The starting design was a 67-residue minibinder, two helices and a trailing loop, set against mycothiol acetyltransferase from Microbacterium. All structures and binding effects here were computed, and none was tested experimentally.

Target: MTLRTATPDDLPRIMDLERASFSTDAWSSAMMAAELASPHGRYVVDEEAGRLIGYGGVRVVQGATDADIQTIAIAADARGRGRGRLLFADLLRRAAERGAREVFLDVRADNPAASSLYISEGFVEIGRRARYYQPDDVDAIVMKLDLAGWAAARSEQVAPATNPAGWCG

Starting design: MTEREREFFRIMIRRLIRALEYALDRIEYEENPELRRFYREQFKKVFDALIYLLKTGKLDFFSEFKA

Predicted structure:
Amino acid sequence: MTLRTATPDDLPRIMDLERASFSTDAWSSAMMAAELASPHGRYVVDEEAGRLIGYGGVRVVQGATDADIQTIAIAADARGRGRGRLLFADLLRRAAERGAREVFLDVRADNPAASSLYISEGFVEIGRRARYYQPDDVDAIVMKLDLAGWAAARSEQVAPATNPAGWCG
Amino acid sequence: MTEREREFFRIMIRRLIRALEYALDRIEYEENPELRRFYREQFKKVFDALIYLLKTGKLDFFSEFKA
């Protein structure tokens, strides 16, 4: 089990998971390849026994102090084991390494499991983008995280609650 | 407009500007002409959304220009 930087060789397996995870709004292979190659992006895969069980990406424009979570997906049969939290924490660490102080994301208003995870990590809702997700016509909840606060909260955890690998940093 | 709404407005302007910067980077580095055209279209959509936000203070316009 390894969180590692995505490479071009990962594209077919990333695309399998992308199409399975985002049935109405999956990115094309060509778009995903371009995103993996972007100098402003940091894309990560979660590989377990040769199988890609998750991936995600964060964007930090060079010199900027804000970052955006571009995507994050965990294979359906790998959910509920804390893998999403580990992947998300890795993306946040990479954003901080690029100089980000704030992280933004957009999450579907009809996805309370995802928004609950982000709230538990310290994200707060700051507004909504009406009808952002198409064709479903679903609002995006816009959320913000203060990275210094997130890092301080992580360093104060002596023992992980239900996610033993979440604070191994 | 509340202080929370003013802060959200400022944040969304900043995020839209970063999205424009990102699209320009992808246009510059992307060698596939179809993908380059896609990122040019994304730039225009984000630019129009920024102009709409500045003119009206509203974000509802964004949803009509998603791919």
């Amino acid at each position: 089990m390894t969180l590692r930087t995505a490479t071009p060789d990962d594209l077919p397996r990333i695309m399998d998971l992308e199409r399975a995870s985002f049935s109405t709004d999956a990115w094309s292979s060509a778009m995903m390849a371009a995103e993996l190659a972007s100098p402003h992006g940091r894309y990560v895969v979660d590989e377990e026994a040769g199988r890609l069980i998750g991936y995600g990406g964060v964007r930090v424009v060079q010199g900027a102090t804000d970052a955006d979570i571009q995507t994050i997906a965990i294979a359906a049969d790998a959910r509920g084991r804390g893998r999403g939290r580990l992947l998300f924490a890795d993306l946040l660490r990479r954003a901080a390494e690029r100089g980000a102080r704030e992280v933004f994301l957009d999450v579907r208003a009809d996805n309370p499991a995802a928004s609950s995870l982000y709230i538990s990590e310290g994200f707060v809702e700051i507004g909504r983008r009406a009808r952002y997700y198409q064709p479903d016509d679903v609002d995006a909840i816009v959320m913000k995280l203060d990275l210094a606060g997130w890092a301080a909260a992580r360093s104060e955890q002596v023992a992980p609650a239900t996610n033993p690998a979440g604070w191994c940093g | 407009m509340t202080e929370r709404e003013r802060e959200f407005f400022r944040i969304m302007i900043r995020r839209l500007i970063r999205a424009l910067e990102y699209a320009l980077d992808r246009i510059e580095y992307e060698e596939n002409p179809e993908l380059r055209r896609f990122y040019r279209e994304q730039f225009k959509k984000v630019f129009d959304a920024l102009i709409y936000l500045l003119k009206t203070g509203k974000l509802d316009f964004f949803s009509e220009f998603k791919a």

The first helix lay across the target's strands. Binder F8, I11 and M12 packed against a patch including target F104, I126 and V142, while binder R14, R15 and R18 formed salt bridges with nearby acids. The second helix rested on target A30, M31 and A34, and the loop reached target Y132. Each step altered the current lead, the best design so far, and its substitutions were kept only if the prediction improved.

## Step 1: L16T+S63A

The model said L16T+S63A left the interface about as strong as before. Binder L16 had only grazed target R129, and threonine made no lasting contact. Alanine gave up binder S63's packing on target Y132, while binder D60 gained a salt bridge to target R131, perhaps compensating.

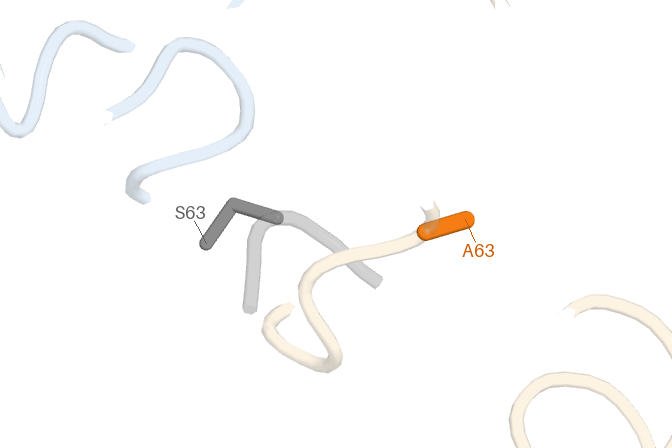
S63A, with the old binder overlaid on the new pose, the old side chain gray and the new orange; target residues, blue elsewhere, are too distant to appear. In every panel, a dashed line is a polar contact in that particular model; the discussion ignores those that don't recur across predictions.

## Step 2: R26I+F62D+S63Q

The R26I+F62D+S63Q variant's predicted engagement with the target held steady. Isoleucine merely brushed target E35, aspartate lost a faint contact with target R129, and glutamine let go of target Y132. The old contacts apparently contributed little.

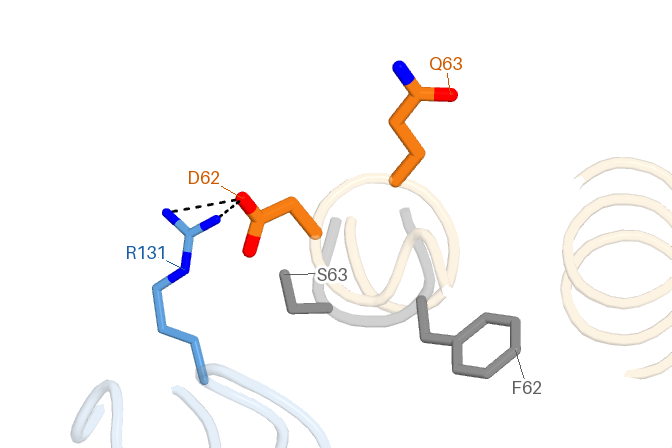
S63Q and F62D near target R131, with the old binder overlaid on the new pose.

## Step 3: R26M+S63K

In this model, R26M+S63K appeared to make the design better at binding, and it became the current lead. Flexible, nonpolar methionine packed on target A34 and S38, which arginine had only skimmed. Lysine lay against target Y132 and Y133 and formed a salt bridge with target D25, a charge pairing unavailable to serine, alanine or glutamine. Either substitution could have supplied the gain.

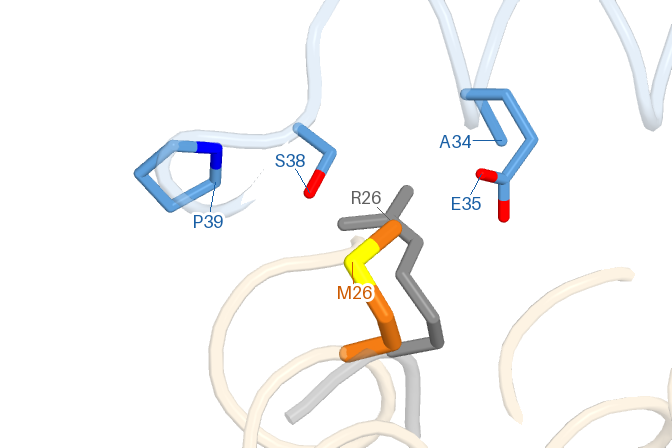
R26M beside target A34, E35, S38 and P39.

## Step 4: R14A+R15H+R18L

The model said R14A+R15H+R18L weakened the interface severely. In the current lead, binder R14 paired with target E102, binder R15 with target D68 and D106, and binder R18 with target D66. Without them, the binder could not be placed reliably. Stripping positive charge from this acidic surface was the likely cause, though the arginines' separate shares were unresolved.

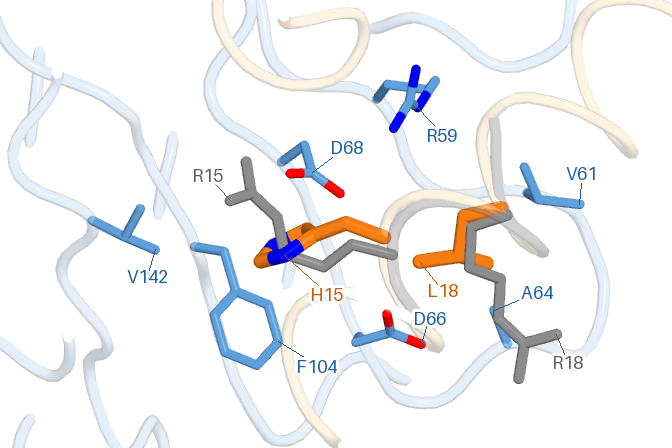
R15H and R18L overlaid on the earlier pose, near target D66, D68 and F104.

## Step 5: R14H+M26L+E64Y

The R14H+M26L+E64Y variant's predicted engagement faded. Histidine, shorter than arginine and mostly neutral, lost the salt bridge to target E102. Leucine kept target A34 but not S38. Tyrosine gave up binder E64's salt bridge to target R129 and hydrogen bond to target Y132. Any of these losses could have mattered.

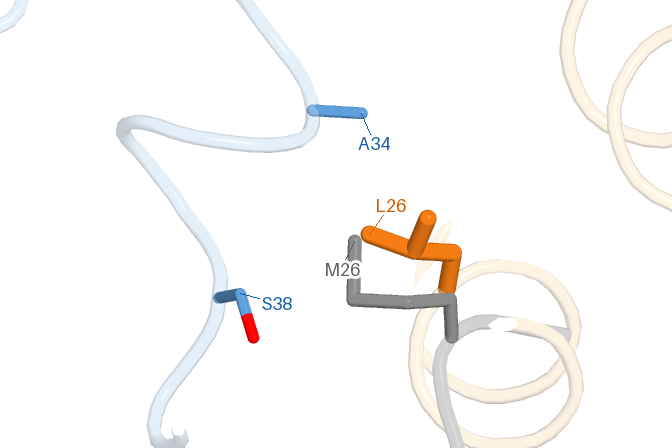
M26L beside target A34 and S38.

## Step 6: L24A+L35V+F38H

L24A+L35V+F38H appeared to improve binding in the model, and this variant became the current lead. Binder position 24 had no stable target contact before or after. Valine packed on target A30 as leucine had, and histidine replaced phenylalanine against target M31. These unchanged contacts did not explain the gain.

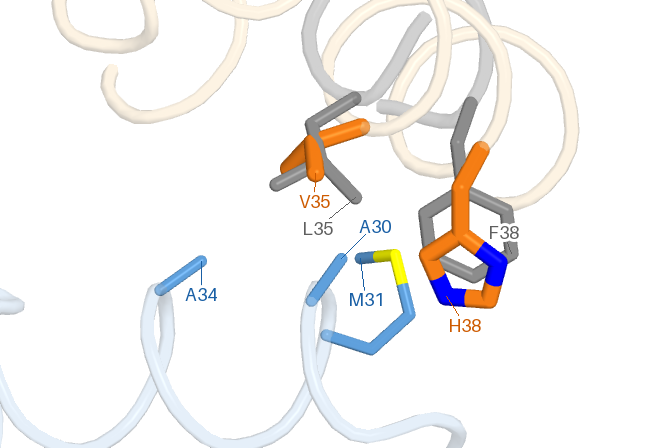
L35V and F38H facing target A30, M31 and A34.

## Step 7: L59E+F62L

According to the model, L59E+F62L weakened the interface. Binder L59 had packed on target R129 and made a backbone hydrogen bond with target A130. Glutamate traded both for a salt bridge to that arginine, while binder position 62 stayed out of steady contact. An exposed charge pair may have been worth less than the close fit it replaced.

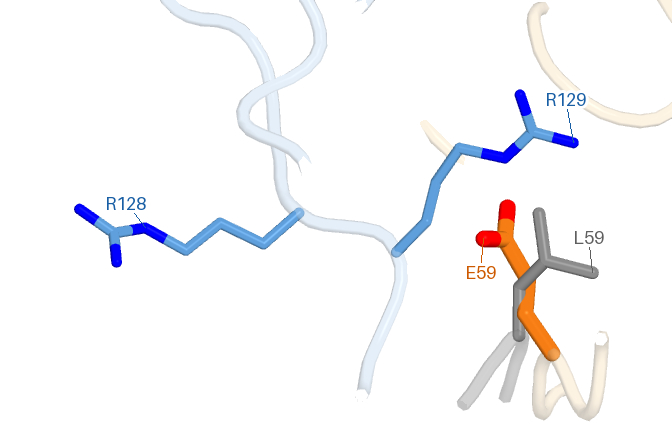
L59E near target R128 and R129.

## Step 8: D60S+F61N

The D60S+F61N variant's predicted engagement intensified, making it the current lead. Both old residues had only grazed target A130 and R131. Serine now made a backbone hydrogen bond to target R129, while asparagine's contacts remained light. Elsewhere, binder A67 gained a backbone hydrogen bond with target Q70, binder R14 packed on target F104, and binder R15 no longer crowded the like-charged target R129. The smaller residues may have let the loop settle better.

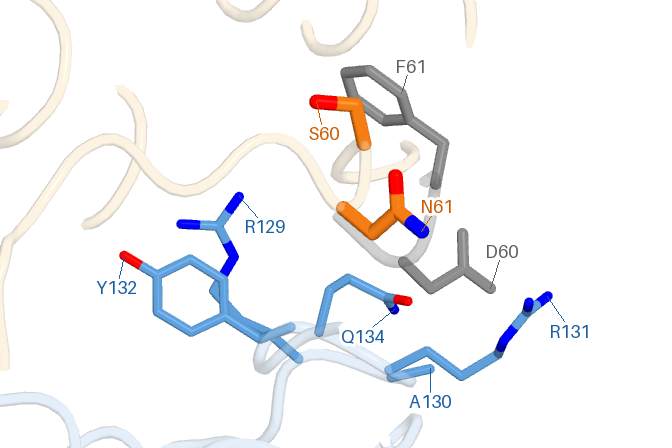
D60S and F61N along target R129, A130, R131, Y132 and Q134.

## Step 9: M12E+F65N

In this model, M12E+F65N left the design far worse at binding. Glutamate replaced methionine's packing on target R129 with a salt bridge, while binder E64 switched from that arginine to target R59. Asparagine packed on target Q70, losing binder F65's packing on target D68 and backbone hydrogen bond to target Y132. The new acid may have displaced the loop by competing for its partner.

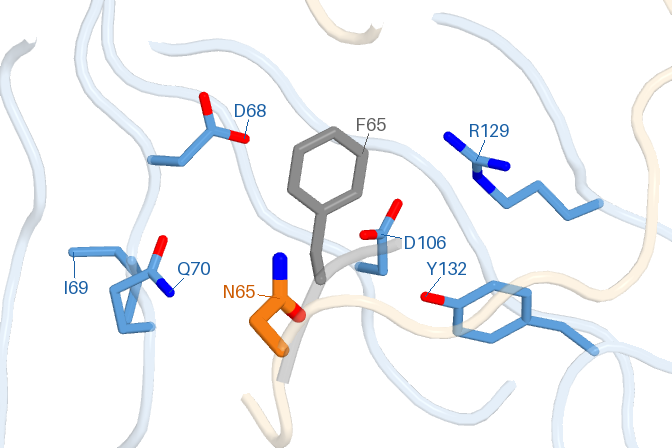
F65N among target D68, Q70, R129 and Y132.

## Step 10: A23N+Y29R+F65N

The model said A23N+Y29R+F65N preserved the interface's strength. Binder position 23 remained out of contact, and arginine packed on target P39 as tyrosine had. Binder N65 packed on target D68 and Q70 and hydrogen-bonded to the latter, possibly offsetting the lost bond to target Y132. F65N could evidently be tolerated, casting suspicion on M12E in the previous step.

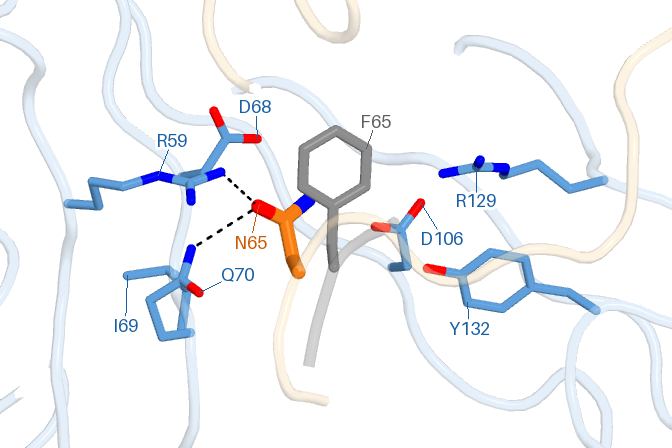
F65N near target R59, D68, Q70 and Y132.

## Step 11: F8L+I11V+F65N

The F8L+I11V+F65N variant's predicted engagement stayed level. Leucine retained phenylalanine's packing on target I126, G127 and V142, and valine retained isoleucine's on target F104 and I126. Binder N65 hydrogen-bonded to target D68 and Q70. The smaller nonpolar side chains apparently still covered the patch here.

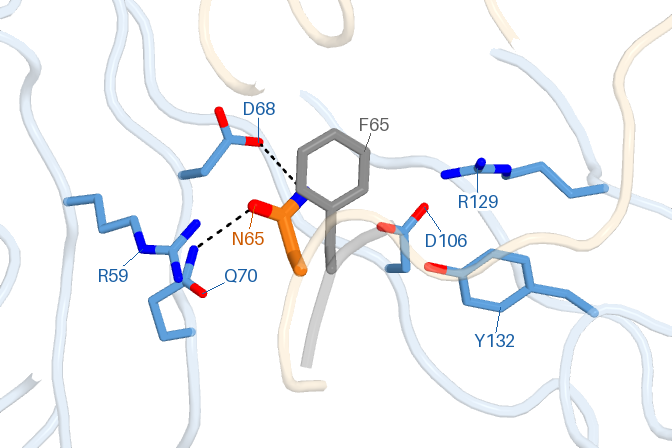
F65N beside target D68, Q70 and D106.

## Step 12: R4Q+R15Y

R4Q+R15Y appeared to leave the design much poorer at binding, with no dependable modeled placement. Binder R4 had hydrogen-bonded to the backbone of target E125. Binder R15 had bridged target D68 and D106 while packing on target F104. Tyrosine could offer packing but no positive charge. As in step 4, losing R15 was the probable culprit, although it never changed alone.

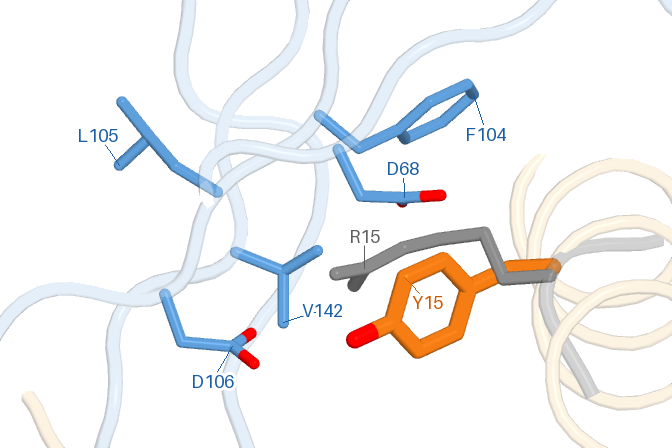
R15Y near target D68, F104 and D106.

## Step 13: M12E+Y29R

The model said M12E+Y29R weakened the interface. Binder R29 kept the packing on target P39, and binder E12 again traded packing for a salt bridge with target R129. The loop lost backbone hydrogen bonds to target Y132 and Q70. Since Y29R had been tolerated in step 10, glutamate was the likelier problem, perhaps because its charge sat beside a nonpolar patch.

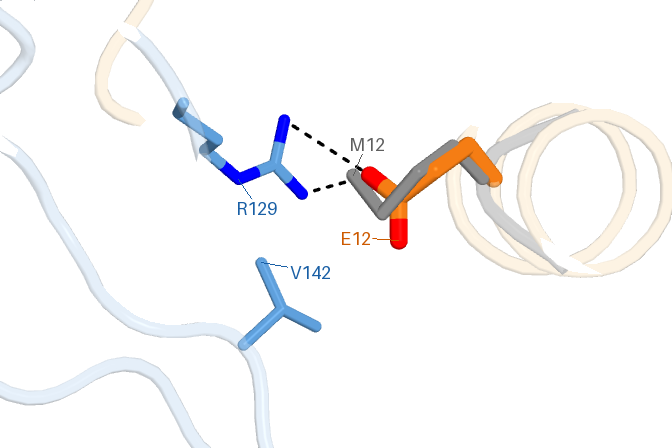
M12E near target R129 and V142.

## Step 14: K55E+F65N

The K55E+F65N variant's predicted engagement was essentially unchanged. Binder position 55 held no target contact with either charge. Binder N65 again hydrogen-bonded to target Q70, and binder N61 to the backbone of target R131, while binder L59 and S60 released target R129. These gains and losses seemed to cancel.

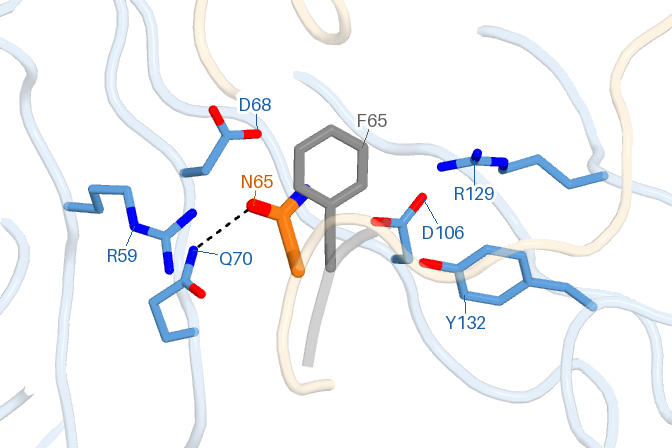
F65N with target D68, Q70, R129 and Y132.

## Step 15: F8L+E31T

In this model, F8L+E31T appeared to make binding worse. Binder position 31 had no lasting target contact either way. Leucine kept target I126 and G127 but, unlike in step 11, missed V142, and binder R14 slipped off target F104. Leucine may have covered this patch less reliably than phenylalanine, though an indirect effect of E31T remained possible.

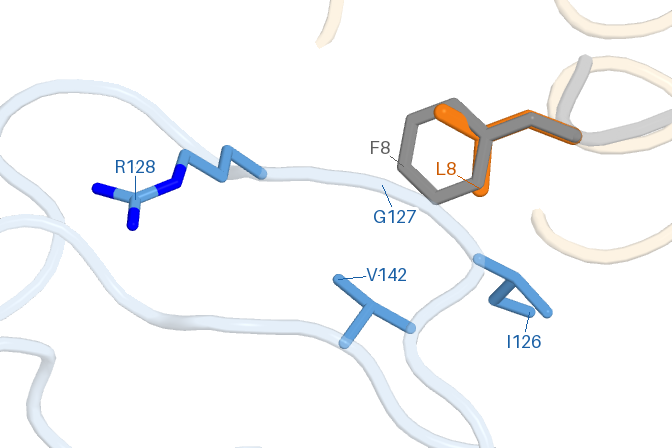
F8L facing target I126, G127 and V142.

## Step 16: E21F+A67I

The model said E21F+A67I neither strengthened nor weakened the interface. Phenylalanine lost glutamate's slight touch on target V61. Isoleucine kept alanine's backbone hydrogen bonds to target Q70 and Y133 and added packing on target I69 and Q70. Losses elsewhere, including binder S60's bond to target R129, may have offset that addition.

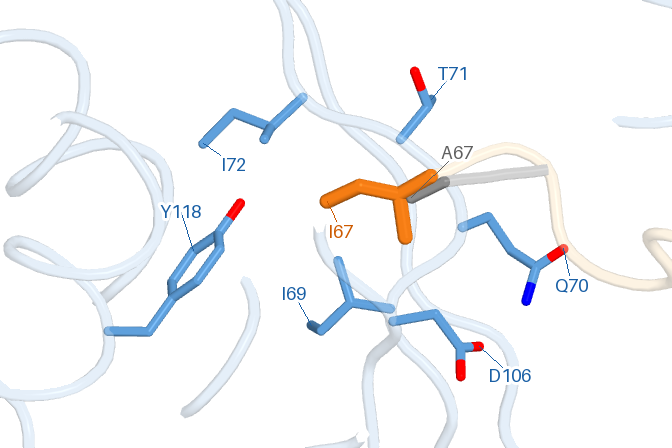
A67I near target I69, Q70 and T71.

## Step 17: R4K+F8L+N61P

The R4K+F8L+N61P variant's predicted engagement declined. Lysine kept arginine's charge but lost its hydrogen bond to the backbone of target E125, and leucine again missed target V142. Proline, like asparagine, only brushed the target, but the loop lost backbone hydrogen bonds to target R129 and Q70, possibly through proline's rigidity. No single cause could be separated.

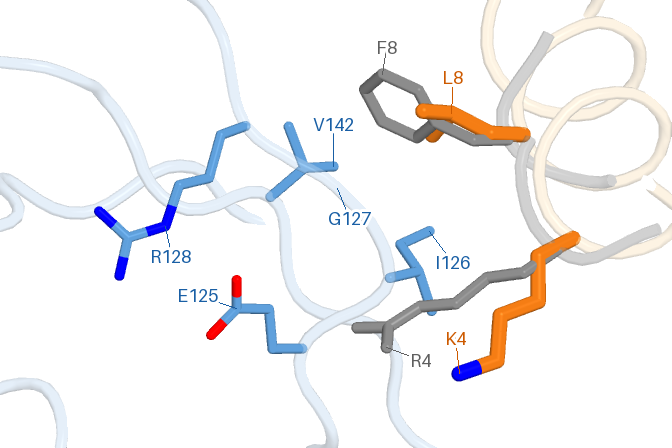
R4K and F8L near target E125, I126 and V142.

## The overall best design

The best design came from step 8 and carried L24A+R26M+L35V+F38H+D60S+F61N+S63K. Its interface was modeled with confidence, and its predicted binding was far better than the starting design's.

Final design: MTEREREFFRIMIRRLIRALEYAADMIEYEENPEVRRHYREQFKKVFDALIYLLKTGKLSNFKEFKA

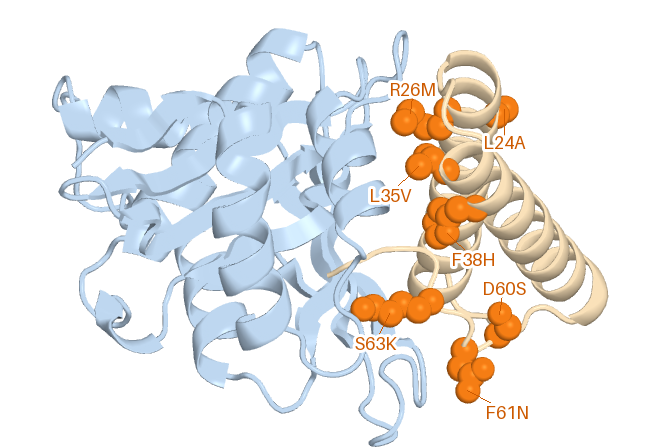
The final complex, with the target pale blue, the binder pale orange and the substituted side chains as orange spheres.

Above all, the predictions favored arginines on the binder's first helix, with R15 facing target D68 and D106, and R14 and R18 facing target E102 and D66. Beside them, they favored nonpolar side chains at binder positions 8, 11 and 12 against target F104, I126, V142 and the stem of R129, with phenylalanine the safer choice at 8.

Farther along, the best model placed binder Y22 against target E35 and S38, binder M26 on target A34 and S38, and the modestly sized binder V35 and H38 on target A30 and M31. In the loop, the predictions favored small polar residues at binder positions 60 and 61, lysine at 63 reaching target D25, and glutamate at 64 paired with target R129. Position 65 accepted phenylalanine or asparagine.

Although substitutions were always tried in groups, the predictions argued against removing the arginines, and against glutamate at binder position 12 or 59. Each of those glutamates gained a salt bridge to target R129 at the expense of packing, and predicted binding fell every time.